User: The target is a universal stress protein from Burkholderiaceae.

Target sequence: MYRNILVALDGSESSQRALEEVLRIGASPDTRVRLVHVLEASALASYPVNYRSQVRDAARRVLDAAQERLRAAGIECESELDETRTPDDTIADALQRCAQRMDADLVVMGTRGRGGLPRLVLGSVAEAFLRHSTCAVLLMRAASQRGAPA

Starting minibinder sequence: MSDEVVQAVRRAARRLGVDADVEISPDDPNVLIVRARSRSNDAIIDYIIAIFYTAAENDLSVAALPEEHGPETTLNATVTKN

Predicted starting complex, target first:
Amino acid sequence: MYRNILVALDGSESSQRALEEVLRIGASPDTRVRLVHVLEASALASYPVNYRSQVRDAARRVLDAAQERLRAAGIECESELDETRTPDDTIADALQRCAQRMDADLVVMGTRGRGGLPRLVLGSVAEAFLRHSTCAVLLMRAASQRGAPA
Amino acid sequence: MSDEVVQAVRRAARRLGVDADVEISPDDPNVLIVRARSRSNDAIIDYIIAIFYTAAENDLSVAALPEEHGPETTLNATVTKN
């Protein structure tokens, strides 16, 4: 059904459920899968310079682990670590650009359904993307018991 | 799937004015199937939020797939007890 799938990962349990759903759906030989993680450049700049490479390395490890998991299940995929560009550039904006570049017909993403803030069940990134997306969006929530504390 | 969850999801649709079919899967009693439609994309998004609230309160997983079809937005969602 879908041919170009973008999977948005942020290292959260909800994003791991997004990855599990791709594994459950499976991919035909004609399906292209791309994993993406977006760093906010402004948030990264708030760290001391010598710590920023560690932040980027941790983000890359999230992508590498997800890619390895899909590969082990026979799903070939590409990965991309992206960053926002300006103070007005949001993670949702970066995701829209990634989706457009690969001609995505499905974006799979988790929501931030963490405890402590029940009325903020749908994260701001996921909601902003959903309200402005032109392609299908699959939203995943993991059961709260599976999530490790942050 | 508990009847309280089923009824909560049905009540949310009525509250938001969303036309929804909410049924326990014939193939798996731990899966609730939601099929909804509305001419308001925002109503569908608000319904998704309500489903996620119910799922969080009951420790359930959710997969939600809204799609726009001209003037109408449809939702296909599943709520799963693990």

Model: All structures and effects on binding here are computed predictions, with nothing measured.

User: The first mutant has I45L and A63G. The binder's helical Ile45 rests against target Leu130 and Arg131, and its strand residue Ala63 against target Met140. How does predicted affinity change?

Model: It falls, so the starting sequence remains the working design. The mutant has no reliable placement on the target, leaving the cause unclear.

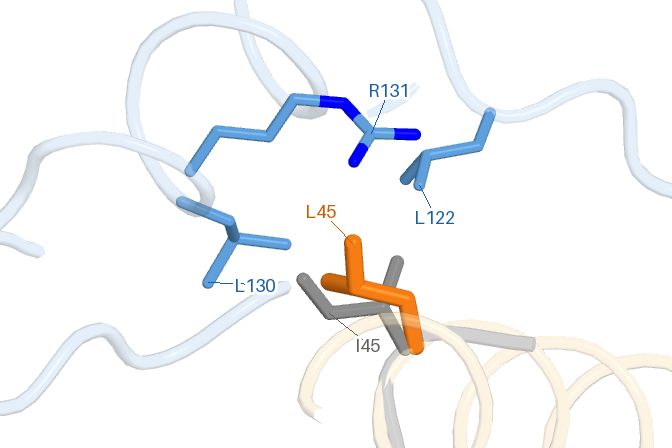
I45L beside target Leu122, Leu130 and Arg131, with the old side chain gray, the new one orange and target residues blue. Only one of the repeated predictions is pictured each time, with dashes for its possible hydrogen bonds; some don't hold up in repeat predictions, and the text doesn't count them.

User: Binder Leu60, in a loop, and Val62, in the strand, both hydrogen-bond through their backbones to target Arg141. Is predicted binding worse after L60N and V62L?

Model: Yes, it is worse, and both are dropped. The bound arrangement is too uncertain to show which replacement matters.

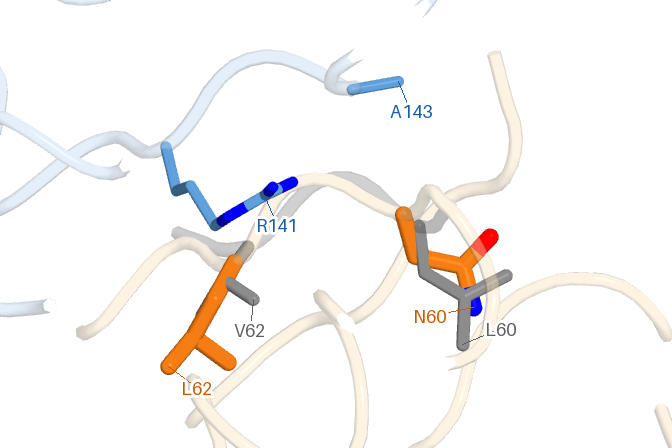
V62L and L60N overlaid on the earlier pose, with target Arg141 and Ala143.

User: In the binder's helix, Tyr53 touches target Pro118 and Val121. Should Y53F bind worse than the working design?

Model: Yes, it is predicted to bind worse, so tyrosine stays. Only a hydroxyl is removed, but there are no dependable contacts to explain the loss.

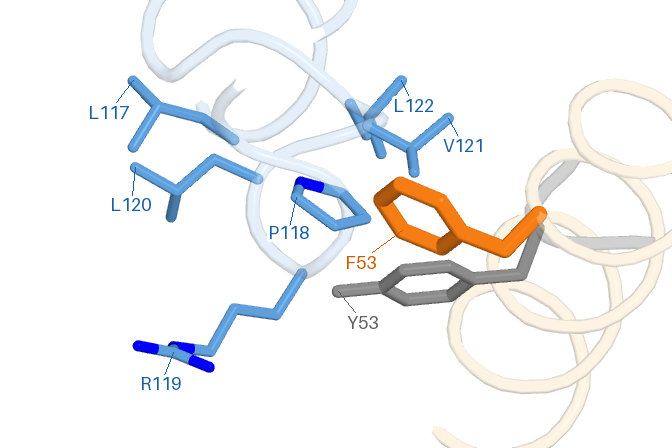
Y53F overlaid on the earlier pose, with target Pro118, Val121 and their neighbours.

User: Binder Ile49, in the helix, contacts target Leu122, while Ser61 in the binder's strand only grazes target Arg17 and Arg141 through Ala143. How would you classify the effect of I49K with S61E?

Model: Predicted binding is greatly increased, and this becomes the working design. Lys49 still touches Leu122 and adds a salt bridge to target Glu127, while Glu61 lies against Arg17 and forms a salt bridge with it. Matching the target's charges probably helps, though neither replacement can be credited alone.

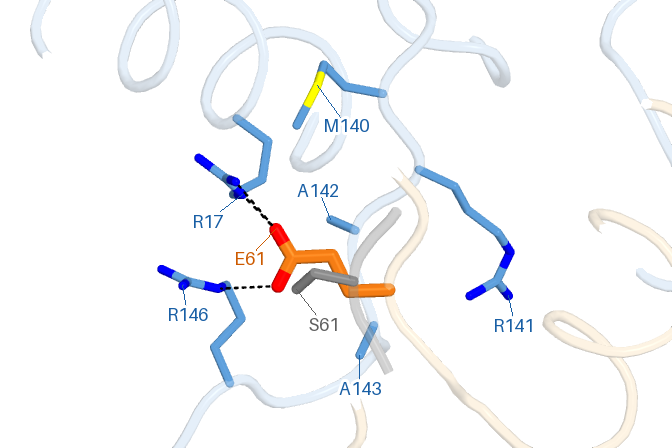
S61E with target Arg17, Met140, Arg141 and nearby residues.

User: Binder Tyr53 now leans on target Val121, and its helix neighbour Ala55 hardly reaches target Arg141. Is modelled binding worse or better with Y53L and A55Y?

Model: Far worse, so neither is kept. Leu53 meets target Leu120, while Tyr55 still scarcely touches Arg141. The binder shifts: its Ile48 reaches target Leu130, but its loop loses hydrogen bonds to Arg141 and the backbone of target Ser144. That displacement may account for the loss.

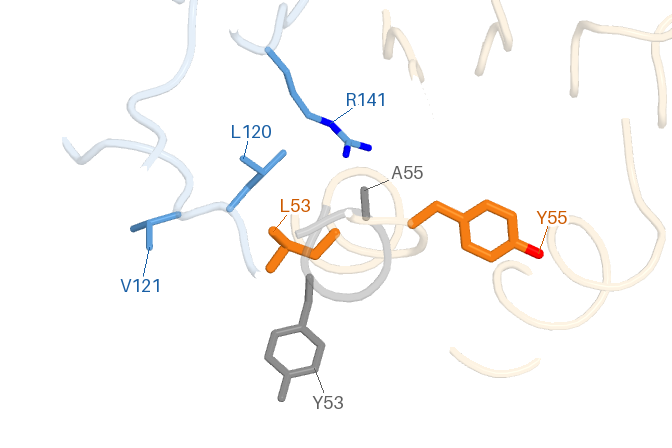
Y53L and A55Y with target Leu120, Val121 and Arg141.

User: Y53A shortens that same tyrosine beside target Val121, and E68K alters a binder strand residue with no stable target contact. What happens to predicted affinity with both?

Model: It rises, and both join the working design. Ala53 only brushes Val121, while Lys68 hydrogen-bonds to the backbone of target Ser133. Binder Ile48 and Glu67 gain contacts with target Leu139 and Ala136, respectively, and binder Pro66 forms a backbone hydrogen bond with target Val137. The pair may let the strand settle more closely.

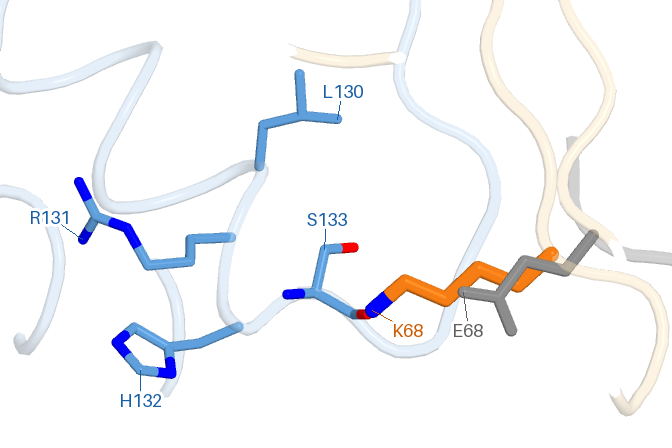
E68K with target Leu130, Arg131, His132 and Ser133.

User: Pro66 in the binder's strand has that backbone bond to target Val137. Is the binder expected to be worse after P66R?

Model: No, it is expected to bind better, and Arg66 is carried forward. It keeps the Val137 bond, lies against target Leu130, and hydrogen-bonds to the target's Ser133 side chain and Leu130, Ser133 and Cys135 backbones. Binder Asn41 also bonds to the Leu130 backbone, although binder Phe52 and Glu67 lose contact with target Leu122 and Ala136, respectively. A long, flexible residue may suit this strand better than proline, with or without the extra hydrogen bonds.

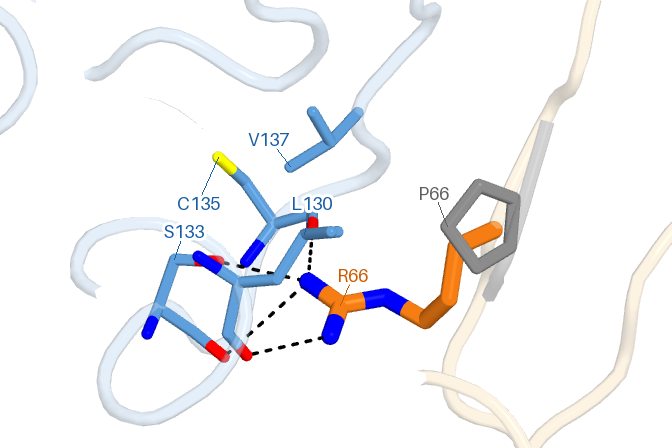
P66R with target Leu130, Ser133, Cys135 and Val137.

User: The binder's helical Phe52 nestles among target Thr111, Val121, Leu139 and Arg141, and its Lys68 now only skims target Ser133 and Thr134. Should F52N with K68Q bind worse?

Model: No, predicted binding is about the same, and the working design stands. Asn52 touches Val121 and Arg141 and hydrogen-bonds to the Val121 backbone, perhaps offsetting the lost ring. Gln68 is as loosely engaged as the lysine.

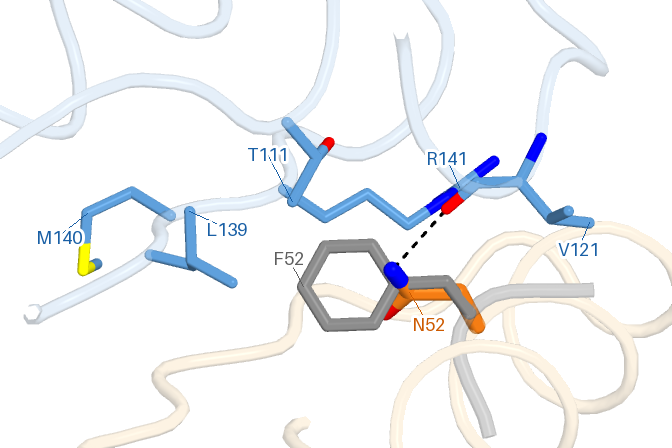
F52N with target Thr111, Val121, Leu139, Met140 and Arg141.

User: Along the binder's strand, Glu61 pairs with target Arg17 and Glu67 hydrogen-bonds to target Tyr2. Is predicted binding increased, decreased or unchanged by E61G with E67M?

Model: Sharply decreased, and the mutant is set aside. Both interactions disappear, with Gly61 grazing target Arg141 and Met67 resting on target Leu130. The binder shifts, gaining helix contacts with target Leu122, Glu127 and Arg131 but losing others, including its loop's bond to the target Ser144 backbone. Lost polar contacts and glycine's flexibility could both unsettle the strand.

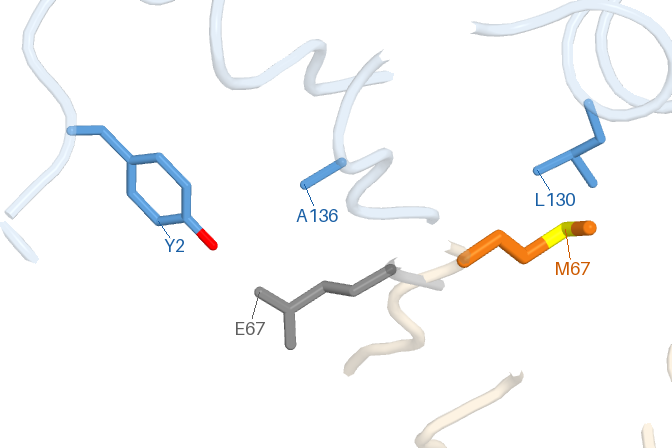
E67M with target Tyr2, Leu130 and Ala136.

User: Binder Leu60 and Ala64 make backbone hydrogen bonds to target Arg141 and Leu139, respectively. Is binding worse or better with L60Y and A64I?

Model: Neither; it is predicted to be about the same, so they are not adopted. Both bonds persist, plausibly because they rely on the main chain. Binder Phe52 regains target Leu122, and binder Asp59 touches target Ala143 and forms a salt bridge with Arg141, without evident benefit.

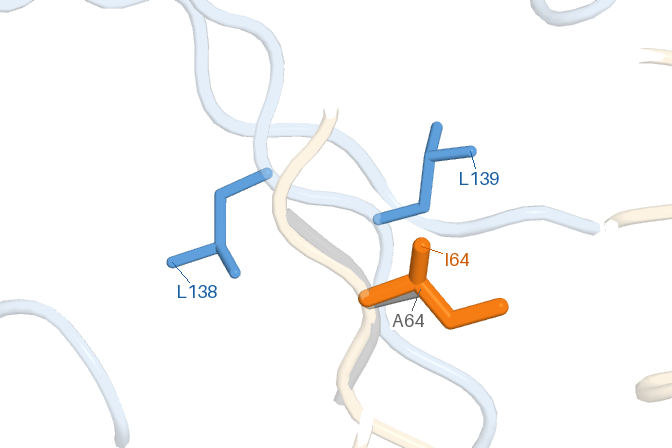
A64I with target Leu138 and Leu139.

User: In the binder's loops, Asp59 hydrogen-bonds to the side chain and backbone of target Ser144, and terminal Asn82 brushes target Ala143. Describe the change in predicted affinity from D59Y with N82F.

Model: It holds steady, and the working design stays. Tyr59 trades the Ser144 bonds for contact with target Gln145, Phe82 hardly reaches target Arg17 and Ala143, and binder Phe52 picks up target Leu122. The new packing may compensate, or the lost bonds may contribute little.

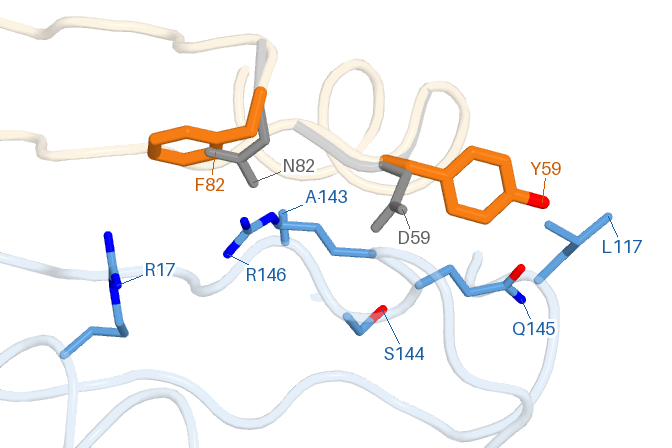
D59Y and N82F with target Arg17, Ala143, Ser144 and Gln145.

User: Binder Leu60 and Val62 hold target Arg141 through their backbones, and Val62 also presses against it. Is the binder worse after L60I and V62F?

Model: No, modelled binding is similar, and neither is retained. The backbone bonds survive, Ile60 reaches target Leu120, and Phe62 meets target Thr111. Binder Asp46 gains a salt bridge to target Arg131. However, binder Ile48 and Phe52 leave target Leu139, and Phe52 exchanges Arg141 for target Leu120 and Leu122. The gains and losses seem to cancel.

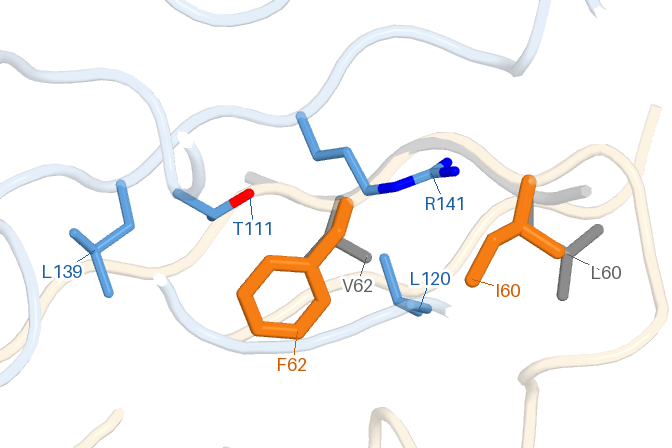
V62F and L60I with target Thr111, Leu120, Leu139 and Arg141.

User: Given that backbone bond from binder Leu60 to target Arg141, should the L60P mutant bind worse than the working design?

Model: Yes, it is predicted to bind far worse, so leucine stays. Pro60 has no lasting target contact, and the binder sits differently. Proline restricts the backbone and lacks an amide hydrogen, which probably disrupts the loop's approach to Arg141.

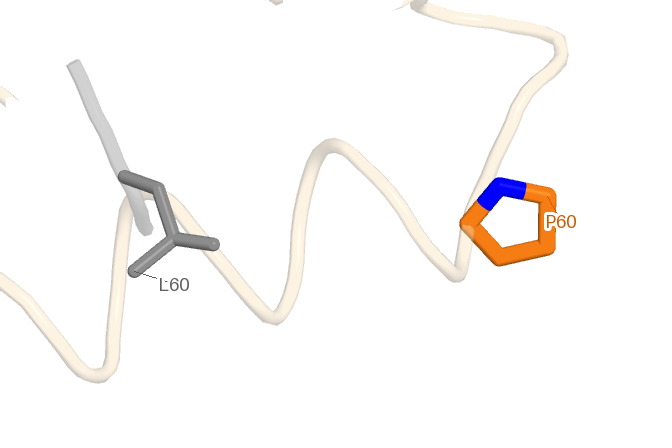
L60P, with the earlier binder overlaid on the new pose.

User: Binder Phe52 sits among target Thr111, Val121, Leu139 and Arg141, while binder Arg66 bonds to target Leu130, Ser133, Cys135 and Val137. How would you classify F52L with R66M?

Model: Predicted binding is essentially unchanged, and so the working design stands. Leu52 keeps the same neighbours except that target Leu122 replaces Leu139. Met66 preserves the Leu130 packing and Val137 backbone bond but loses arginine's other hydrogen bonds. Binder Asn41 and Ile48 also lose their respective links to Leu130 and Leu139. This suggests that packing and backbone pairing may be enough at position 66.

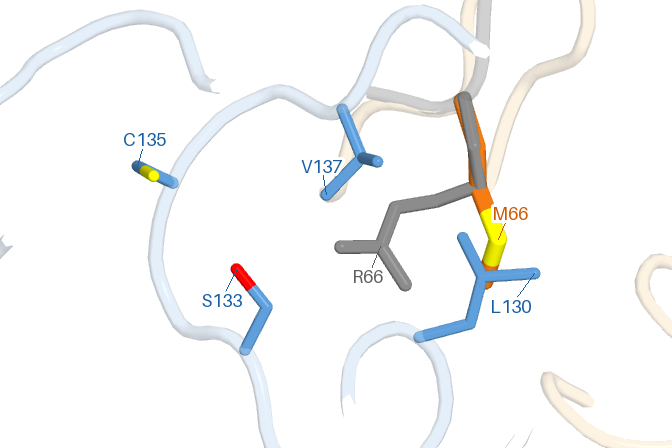
R66M with target Leu130, Ser133, Cys135 and Val137.

User: Binder Phe52 occupies that same patch, and binder Ala64 pairs with the backbone of target Leu139. Is computed binding worse or better with F52V and A64W?

Model: Much worse, and both are discarded. Val52 touches only target Val121. Trp64 keeps its backbone bond and lies against target Leu130 and Leu139, while binder Lys68 meets target Thr134. Valine may underfill the patch without asparagine's compensating hydrogen bond, or tryptophan may be too bulky; their effects cannot be separated.

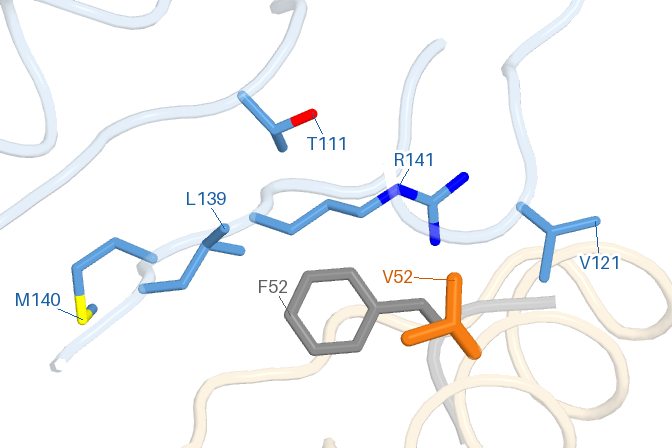
F52V with target Thr111, Val121, Leu139, Met140 and Arg141.

User: Glu61 in the binder's strand forms a salt bridge with target Arg17. How does predicted affinity respond to E61D?

Model: It stays level, and glutamate is kept. The shorter Asp61 loses Arg17 but hydrogen-bonds to the backbone of target Ala143, which binder Asp59 now touches too. These contacts may make up for the salt bridge.

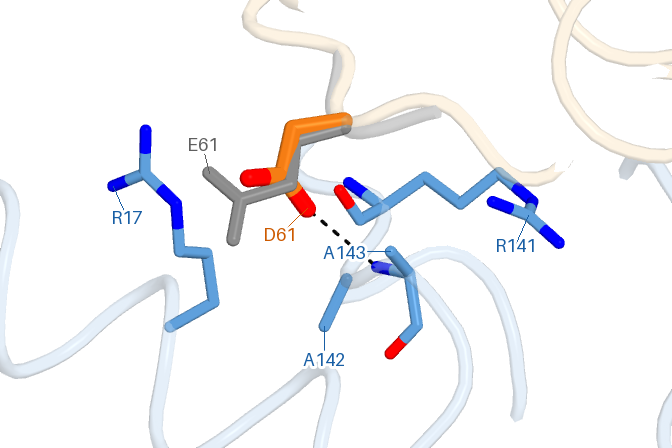
E61D with target Arg17, Arg141, Ala142 and Ala143.

User: Which design is best overall?

Model: The working design carrying I49K, Y53A, S61E, P66R and E68K. It is predicted to bind far better than the start, with a confidently modelled interface.

Its sequence: MSDEVVQAVRRAARRLGVDADVEISPDDPNVLIVRARSRSNDAIIDYIKAIFATAAENDLEVAALREKHGPETTLNATVTKN

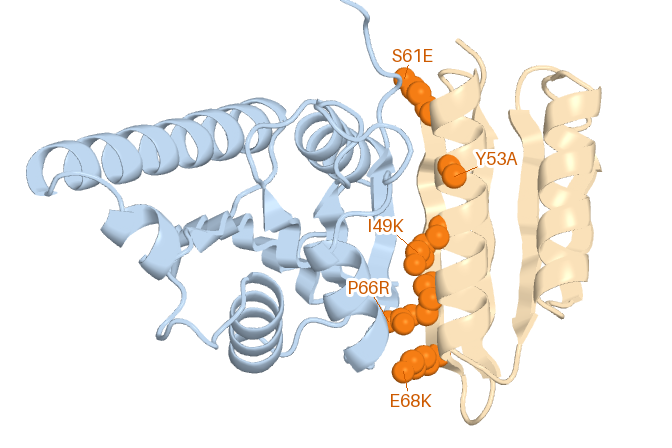
The whole final complex, with the target pale blue, the binder pale orange and side chains that differ from the start as orange spheres.

User: What does this target want from a binder?

Model: The predictions favor a strand whose positions 62, 64 and 66 pair with the backbone of target Arg141, Leu139 and Val137. Beside it, a helix lays hydrophobic Ile45, Ile48 and Phe52 over target Val121, Leu122, Leu130 and Leu139. They also favor complementary charges, with binder Asp42, Lys49 and Glu61 facing target Arg131, Glu127 and Arg17, although aspartate serves about as well at 61. Binder Glu67 adds a hydrogen bond to target Tyr2.

On the binder, position 66 suits a long side chain that reaches target Leu130. In paired replacements, position 52 accepts leucine or asparagine, 53 can be small, and 59, 68 and 82 tolerate change. The predictions argue against proline at 60 and, in the starting sequence, phenylalanine at 53. They also disfavor I45L with A63G and L60N with V62L, and strongly disfavor Y53L with A55Y, E61G with E67M, and F52V with A64W.